The target is an HTH tetR-type domain-containing protein from Cellulomonas.

Target sequence: MSASPQRQRILDNAVRILAEHGTGGLTVRAVAAASDCSTTGIYTYFGGKTGLLDAMYADGFTLFGAYVAEPDSLPDPVERLVESCRRYWDWALAHPTQYQLMFVTAQARFEPSAASILIAEATFADLVARVRLVRTDLADEDVDDAAHQLWALLHGYVMLQLFTSSTGADAAVGRFERGVLALLRTGPSPV

Starting minibinder sequence: SEEEKKRKFKLFLRDYYRFLKRNGFSRDSIKSILSLMIEAFVEVFGVGLDIDEELSELFEEDD

Structure prediction before any mutation:
Amino acid sequence: MSASPQRQRILDNAVRILAEHGTGGLTVRAVAAASDCSTTGIYTYFGGKTGLLDAMYADGFTLFGAYVAEPDSLPDPVERLVESCRRYWDWALAHPTQYQLMFVTAQARFEPSAASILIAEATFADLVARVRLVRTDLADEDVDDAAHQLWALLHGYVMLQLFTSSTGADAAVGRFERGVLALLRTGPSPV
Amino acid sequence: SEEEKKRKFKLFLRDYYRFLKRNGFSRDSIKSILSLMIEAFVEVFGVGLDIDEELSELFEEDD
């Protein structure tokens, strides 16, 4: 799977088409037309619509993972975790349809490849590591549980904001941050 | 309309509840997370929803 400029252009157009027309509008023909290439080219690079969706999923998690994992200079692990959660929020709202492809795969009727799942799992492993630095009092399985609870809350807040669209985003982010802090203080008890 | 917003939000809650169930969350965790979502919705739209009633309806769906 080489990362060529043509492959990337096709992938970017597919993401845009998904955003504008949903999964029903995402066809090999539509993507080829938007990319000034043949449908044979789409099959060569991606193996068809399923491979295209898988590439979009993997690309999304790669970009998302890098964004939420960027180093920051904050010395306090709690502040670093909240900043990572804020980056989660910011990315999801900037890329709503790709976010939904990544986290609401049933909506797209799509099963990611094993290789793409590993990329997604790496982003969750980063969240677990950040929670571990905050909850040094917990055993590993309890840290994993806390990270899952935090992720579910982040997802819920994002999806609610996407549902409510155009409603006070600044006020919504305040509720989001307070909810994150509340969950961290009331999560699983120490072993 | 207010009734249409309520109906759409209840569909959101049902999908989100199913998501939490598929991911293996306990009933207590689901209840806590959903309560936060319902509170946020009521605050934003000023729409009257009874948190306990909504949760009861969602948990009864498992039957």

All structures and binding effects here are computed predictions, with no laboratory measurement behind them.

## Trial 1: K8P/V44S

We begin with K8P/V44S, and predicted binding improves over the starting design. Binder Pro8 rests on target Phe163, as the lysine did. In the binder's second helix, Ser44 trades valine's packing against target Arg175 for a hydrogen bond to it. That polar pairing may help, though we cannot separate the replacements. This variant becomes the parent.

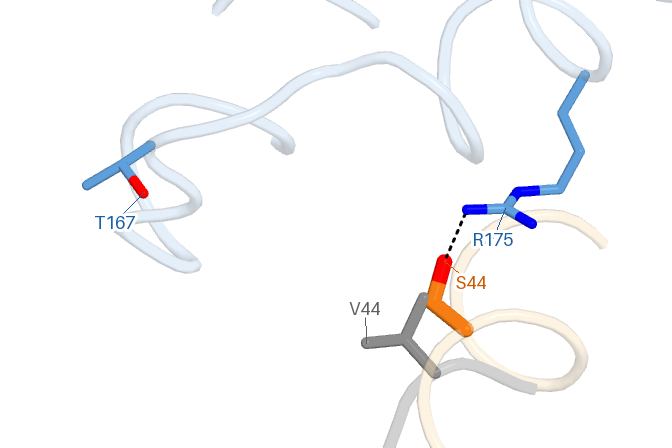
V44S near target Thr167 and Arg175, with the old side chain gray, the new one orange and target residues blue. Each close-up shows one of several predicted models, with close polar atoms joined by dashes; the description keeps to bonds found in a majority of the models.

## Trial 2: D15Y/D28K

Under D15Y/D28K, predicted affinity rises sharply. Neither binder aspartate has a steady target contact. Tyr15, in the first helix, now just grazes target Val104, Lys28 makes no lasting contact, and binder Met37 loses target Leu160. Two negative charges are gone, but the contacts do not explain so large a gain. Both replacements carry forward.

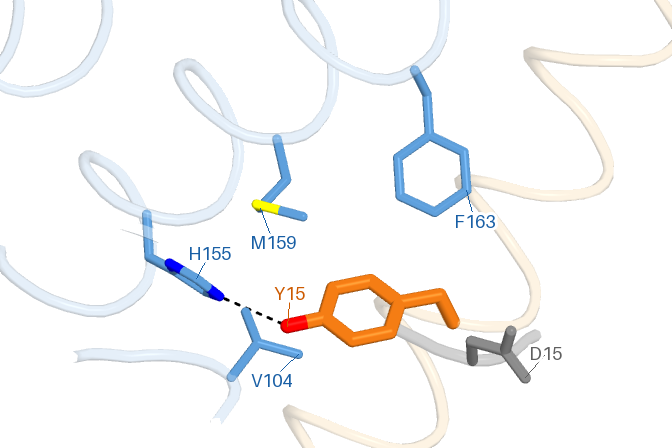
D15Y with target Val104, His155, Met159 and Phe163.

## Trial 3: Y16L/L36I

The Y16L/L36I variant's modelled grip is far looser than the parent's. Binder Leu16 still lies against target Gly156 but, lacking tyrosine's hydroxyl, loses the hydrogen bond to the backbone of target Ala152. Binder Ile36 keeps target Leu153 and adds Tyr157 and Val191. The lost bond may outweigh the extra packing. We keep the parent.

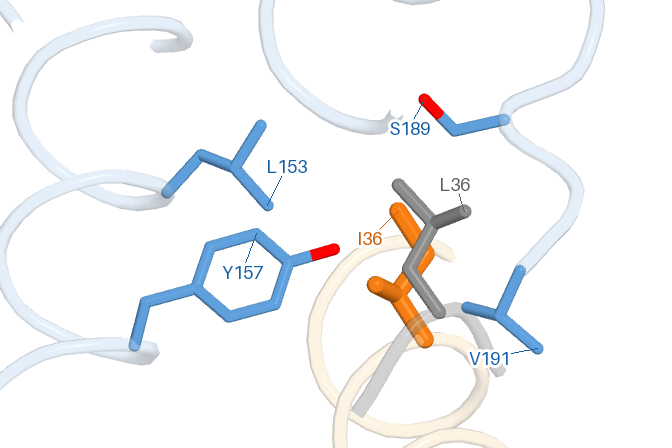
L36I with target Leu153, Tyr157 and Val191.

## Trial 4: S29T

S29T makes the binder stickier in the prediction. Early in the binder's second helix, serine's hydrogen bond to target Gln149 gives way to threonine packing against that residue. The added methyl group plausibly offers a closer fit, and Thr29 joins the parent.

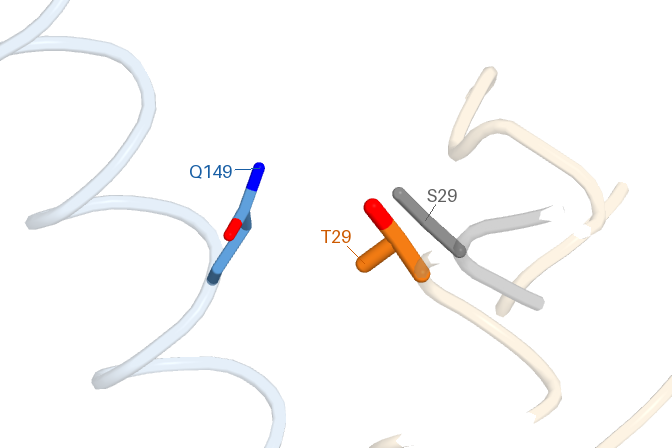
S29T beside target Gln149.

## Trial 5: I33F/S44I/F45H

For I33F/S44I/F45H, computed binding shows a gain over the parent. Binder Phe33 keeps isoleucine's contacts with target Ala152 and Leu153 and reaches Gln149 and Leu183 too. Binder Ile44 settles onto target Ala171 and Ala172, which the parent's serine by now only skims. Binder His45 gives up phenylalanine's packing on target Thr164 and Ala169 for light touches along that loop.

Elsewhere, binder Tyr15 gains a hydrogen bond to target His155, while binder Tyr16 loses one to the backbone of target Gly156. Greater hydrophobic burial is a reasonable explanation, but no replacement can claim the gain alone. All three carry forward.

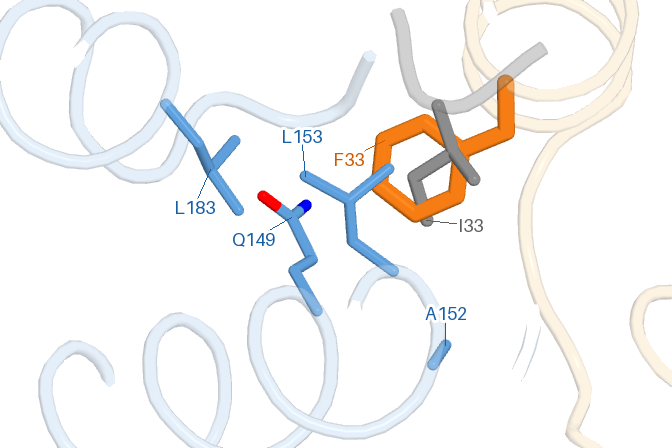
I33F among target Gln149, Ala152, Leu153 and Leu183.

## Trial 6: F12E/Y15H

With F12E/Y15H, predicted affinity drops steeply. In the binder's first helix, Phe12 covers target Gly156, Met159, Leu160 and Phe163, and glutamate retains only Phe163. Binder His15 loses tyrosine's hydrogen bond to target His155 and its packing on Met159 and Phe163. This oily patch probably suits a charged side chain poorly. The parent stays.

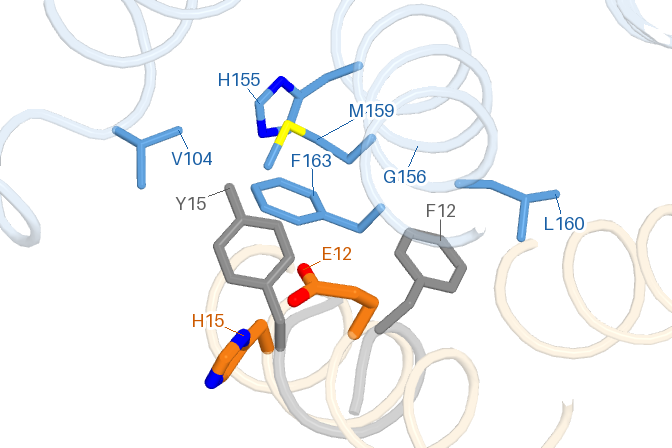
F12E/Y15H facing target His155, Gly156, Met159, Leu160 and Phe163.

## Trial 7: F12I

The F12I variant is expected to hold the target more loosely. Of phenylalanine's partners, binder Ile12 keeps only target Phe163, and its neighbours Leu11 and Tyr15 both lose that same target ring. Hydrophobicity alone seems insufficient, since a short, branched side chain cannot span the patch. We keep Phe12.

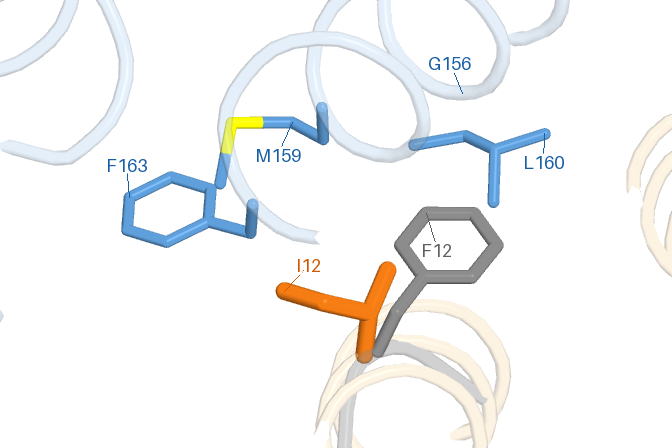
F12I with target Gly156, Met159, Leu160 and Phe163.

## Trial 8: F12Y/Y15K/F25V

F12Y/Y15K/F25V leaves the binder far less sticky in the model, which cannot place it reliably. In the parent, binder Phe12 and Tyr15 cover the target's Met159 and Phe163, while Phe25, in the binder's loop, lies on target His148, Gln149 and Ala152. Losing rings at two separate sites may be too much, but we have no trustworthy new contacts to check. The parent stands.

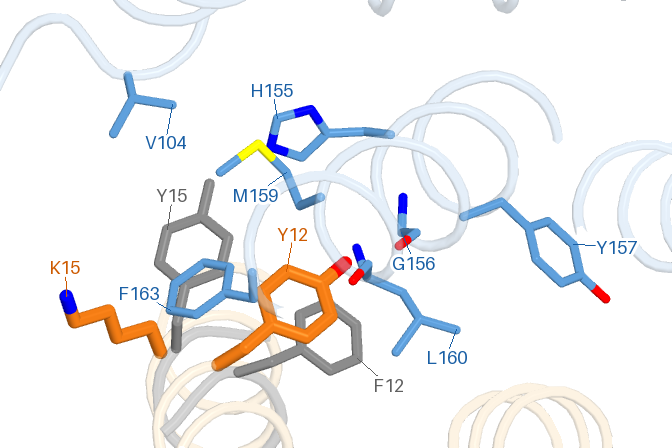
F12Y/Y15K laid onto the parent's pose, near target His155, Met159 and Phe163.

## Trial 9: P8K/K28E

For P8K/K28E, predicted binding is roughly level with the parent's. Binder position 8 only brushes target Phe163 as either proline or lysine, and position 28 has no steady contact with either charge. Both appear peripheral, and we leave the parent unchanged.

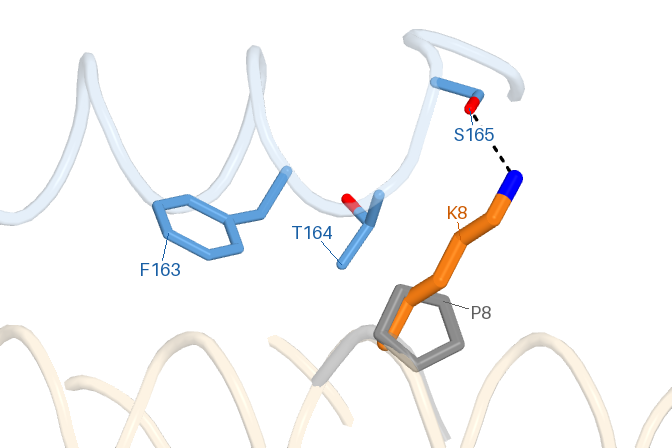
P8K near target Phe163 and Thr164.

## Trial 10: F12L/Y15L

Under F12L/Y15L, computed affinity falls a long way. Both binder leucines still pack on target Met159 and Phe163, but Leu12 loses target Gly156 and Leu15 cannot hydrogen-bond to target His155. Farther away, the salt bridges from binder Glu39 to target Arg175 and binder Glu43 to target Arg178 disappear. Leucine may preserve oily contact without seating the binder as the rings do. Neither replacement is kept.

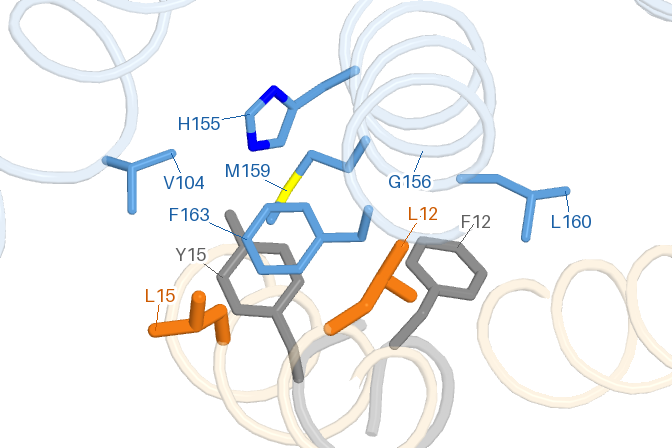
F12L/Y15L with target His155, Gly156, Met159 and Phe163.

## Trial 11: T29A/M37N/H45F

The T29A/M37N/H45F variant's predicted hold is much weaker. Binder Met37 packs on target Gly156, Tyr157 and Leu160, whereas the shorter, polar asparagine makes no steady contact. Binder positions 29 and 45 lose their light touches, and the same two salt bridges break. Removing methionine's hydrophobic reach is a likely cause, though it is not tested alone. We stay with the parent.

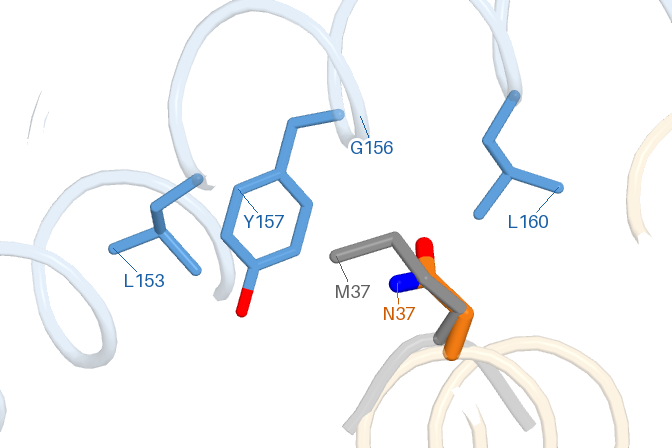
M37N opposite target Gly156, Tyr157 and Leu160.

## Trial 12: F12Q

F12Q renders the binder less sticky in the prediction. Binder Gln12 reaches target Met159 and Phe163 but loses Gly156 and Leu160, and binder Leu11 and Tyr15 again slip off target Phe163. A flexible, polar chain apparently cannot substitute for a broad ring, so Phe12 stays.

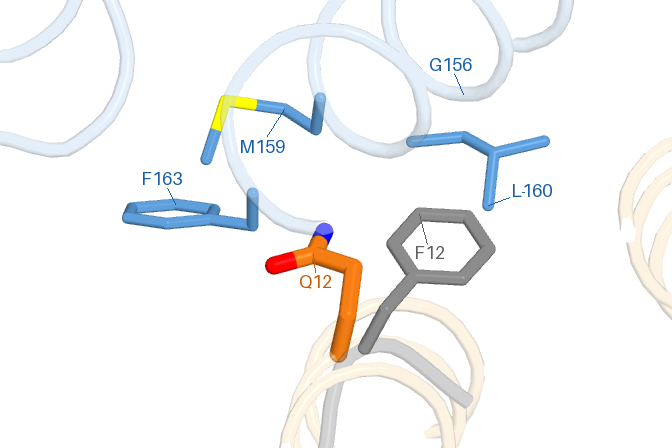
F12Q with target Gly156, Met159, Leu160 and Phe163.

## Trial 13: F9Y/F25Y/E39D

For F9Y/F25Y/E39D, modelled binding shows a large loss. Binder Tyr9 barely reaches target Thr164, where phenylalanine packs on both Thr164 and Leu160. Binder Tyr25 exchanges packing on target His148 for a hydrogen bond to its backbone. Binder Asp39, one carbon shorter than glutamate, loses the salt bridge to target Arg175. The new bond apparently cannot offset these losses, though we cannot apportion the blame. The parent remains.

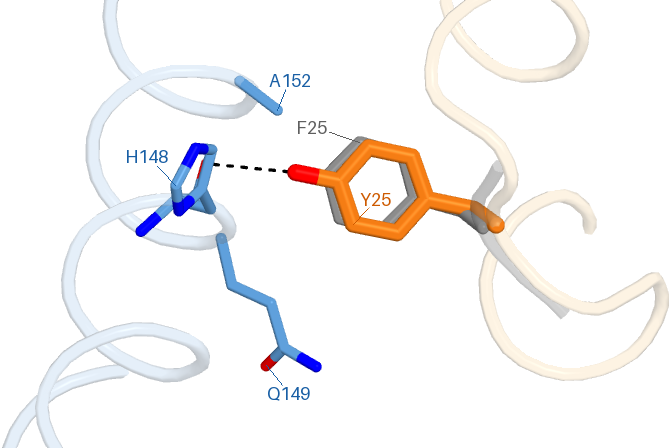
F25Y beside target His148, Gln149 and Ala152.

## Trial 14: Y16L/K28E

With Y16L/K28E, expected affinity moves downward. Binder Leu16 again keeps target Gly156 and loses the hydrogen bond to the backbone of target Ala152. Binder position 28 stays out of contact, and K28E was tolerated alongside P8K, so suspicion falls on losing the tyrosine. We keep the parent.

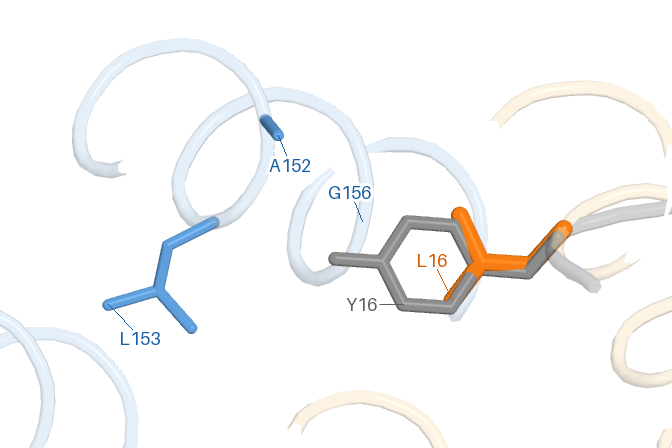
Y16L with target Ala152, Leu153 and Gly156.

## Trial 15: L11G/L36I

The L11G/L36I variant's predicted grip is about as tight as before. Binder Gly11 only grazes target Phe163, where leucine packs, while binder Ile36 firms up a faint contact with target Leu153. These changes may cancel, or both may be minor. Tolerance of Ile36 here points further toward Y16L as the trouble in trial 3. The parent is retained.

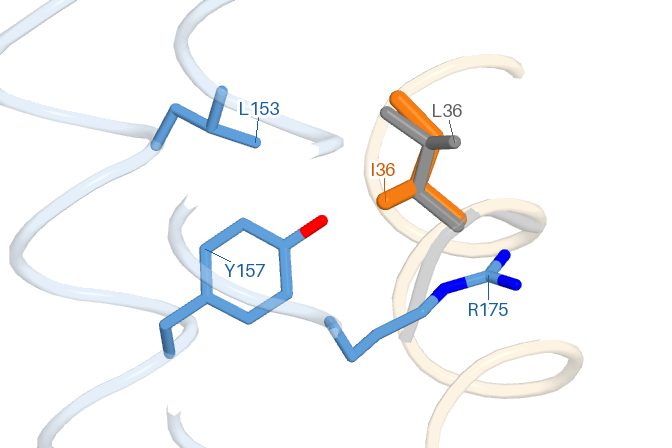
L36I near target Leu153, Tyr157 and Arg175.

## Trial 16: F12Y

F12Y leaves the binder about equally sticky in the model. Binder Tyr12 preserves packing on target Met159, Leu160 and Phe163 and hydrogen-bonds to the backbone of Gly156, while binder Met37 loses target Leu160. Keeping the ring seems to be what matters, which suggests that the loss in trial 8 involves the other replacements. The parent keeps Phe12.

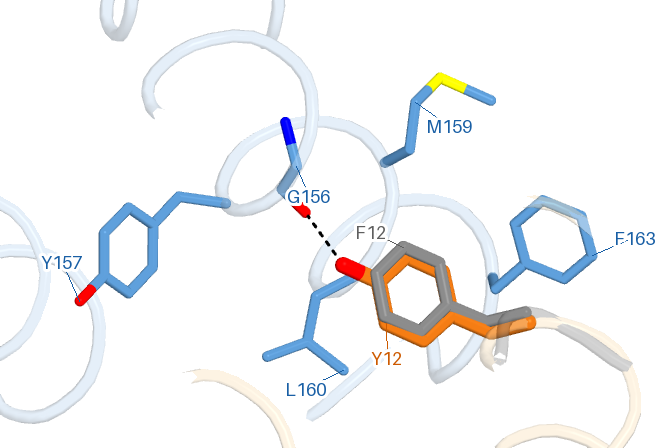
F12Y with target Gly156, Met159, Leu160 and Phe163.

## What the target wants

The best design is the one from trial 5. It carries K8P/D15Y/D28K/S29T/I33F/V44I/F45H and is predicted to bind far better than the start, with a confidently modelled interface.

Final sequence: SEEEKKRPFKLFLRYYYRFLKRNGFSRKTIKSFLSLMIEAFVEIHGVGLDIDEELSELFEEDD

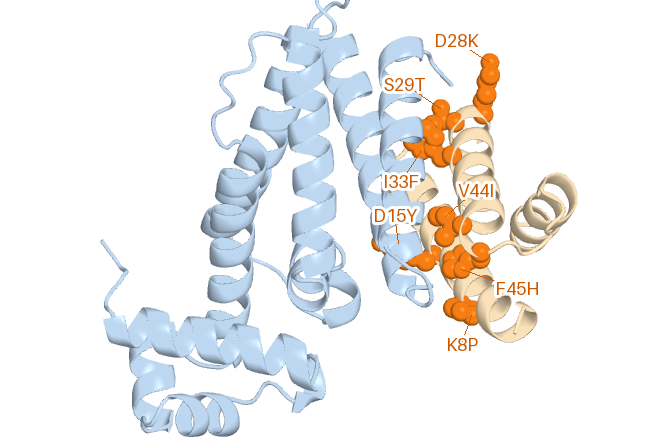
The final complex, with the target pale blue, the binder pale orange and side chains that differ from the start as orange spheres.

The predictions favor aromatic rings along the binder's first helix, facing the target stretch from Trp151 to Phe163. The clearest case is binder position 12, where phenylalanine or tyrosine serves and isoleucine or glutamine falls short. Binder Tyr15 and Tyr16 combine packing with hydrogen bonds to target His155 and the Ala152 backbone, while binder Phe9, Phe19 and Phe25 extend the hydrophobic face.

On the binder's second helix, they favor threonine over serine at 29. With evidence only from combined replacements, they also favor hydrophobic bulk at 33, 37 and 44, and glutamates at 39 and 43 long enough to reach target Arg175 and Arg178. Binder positions 8 and 28 look permissive. What the predictions discourage is giving up the rings at 12, 15 or 16, putting a short polar residue at 37, or shortening the acid at 39.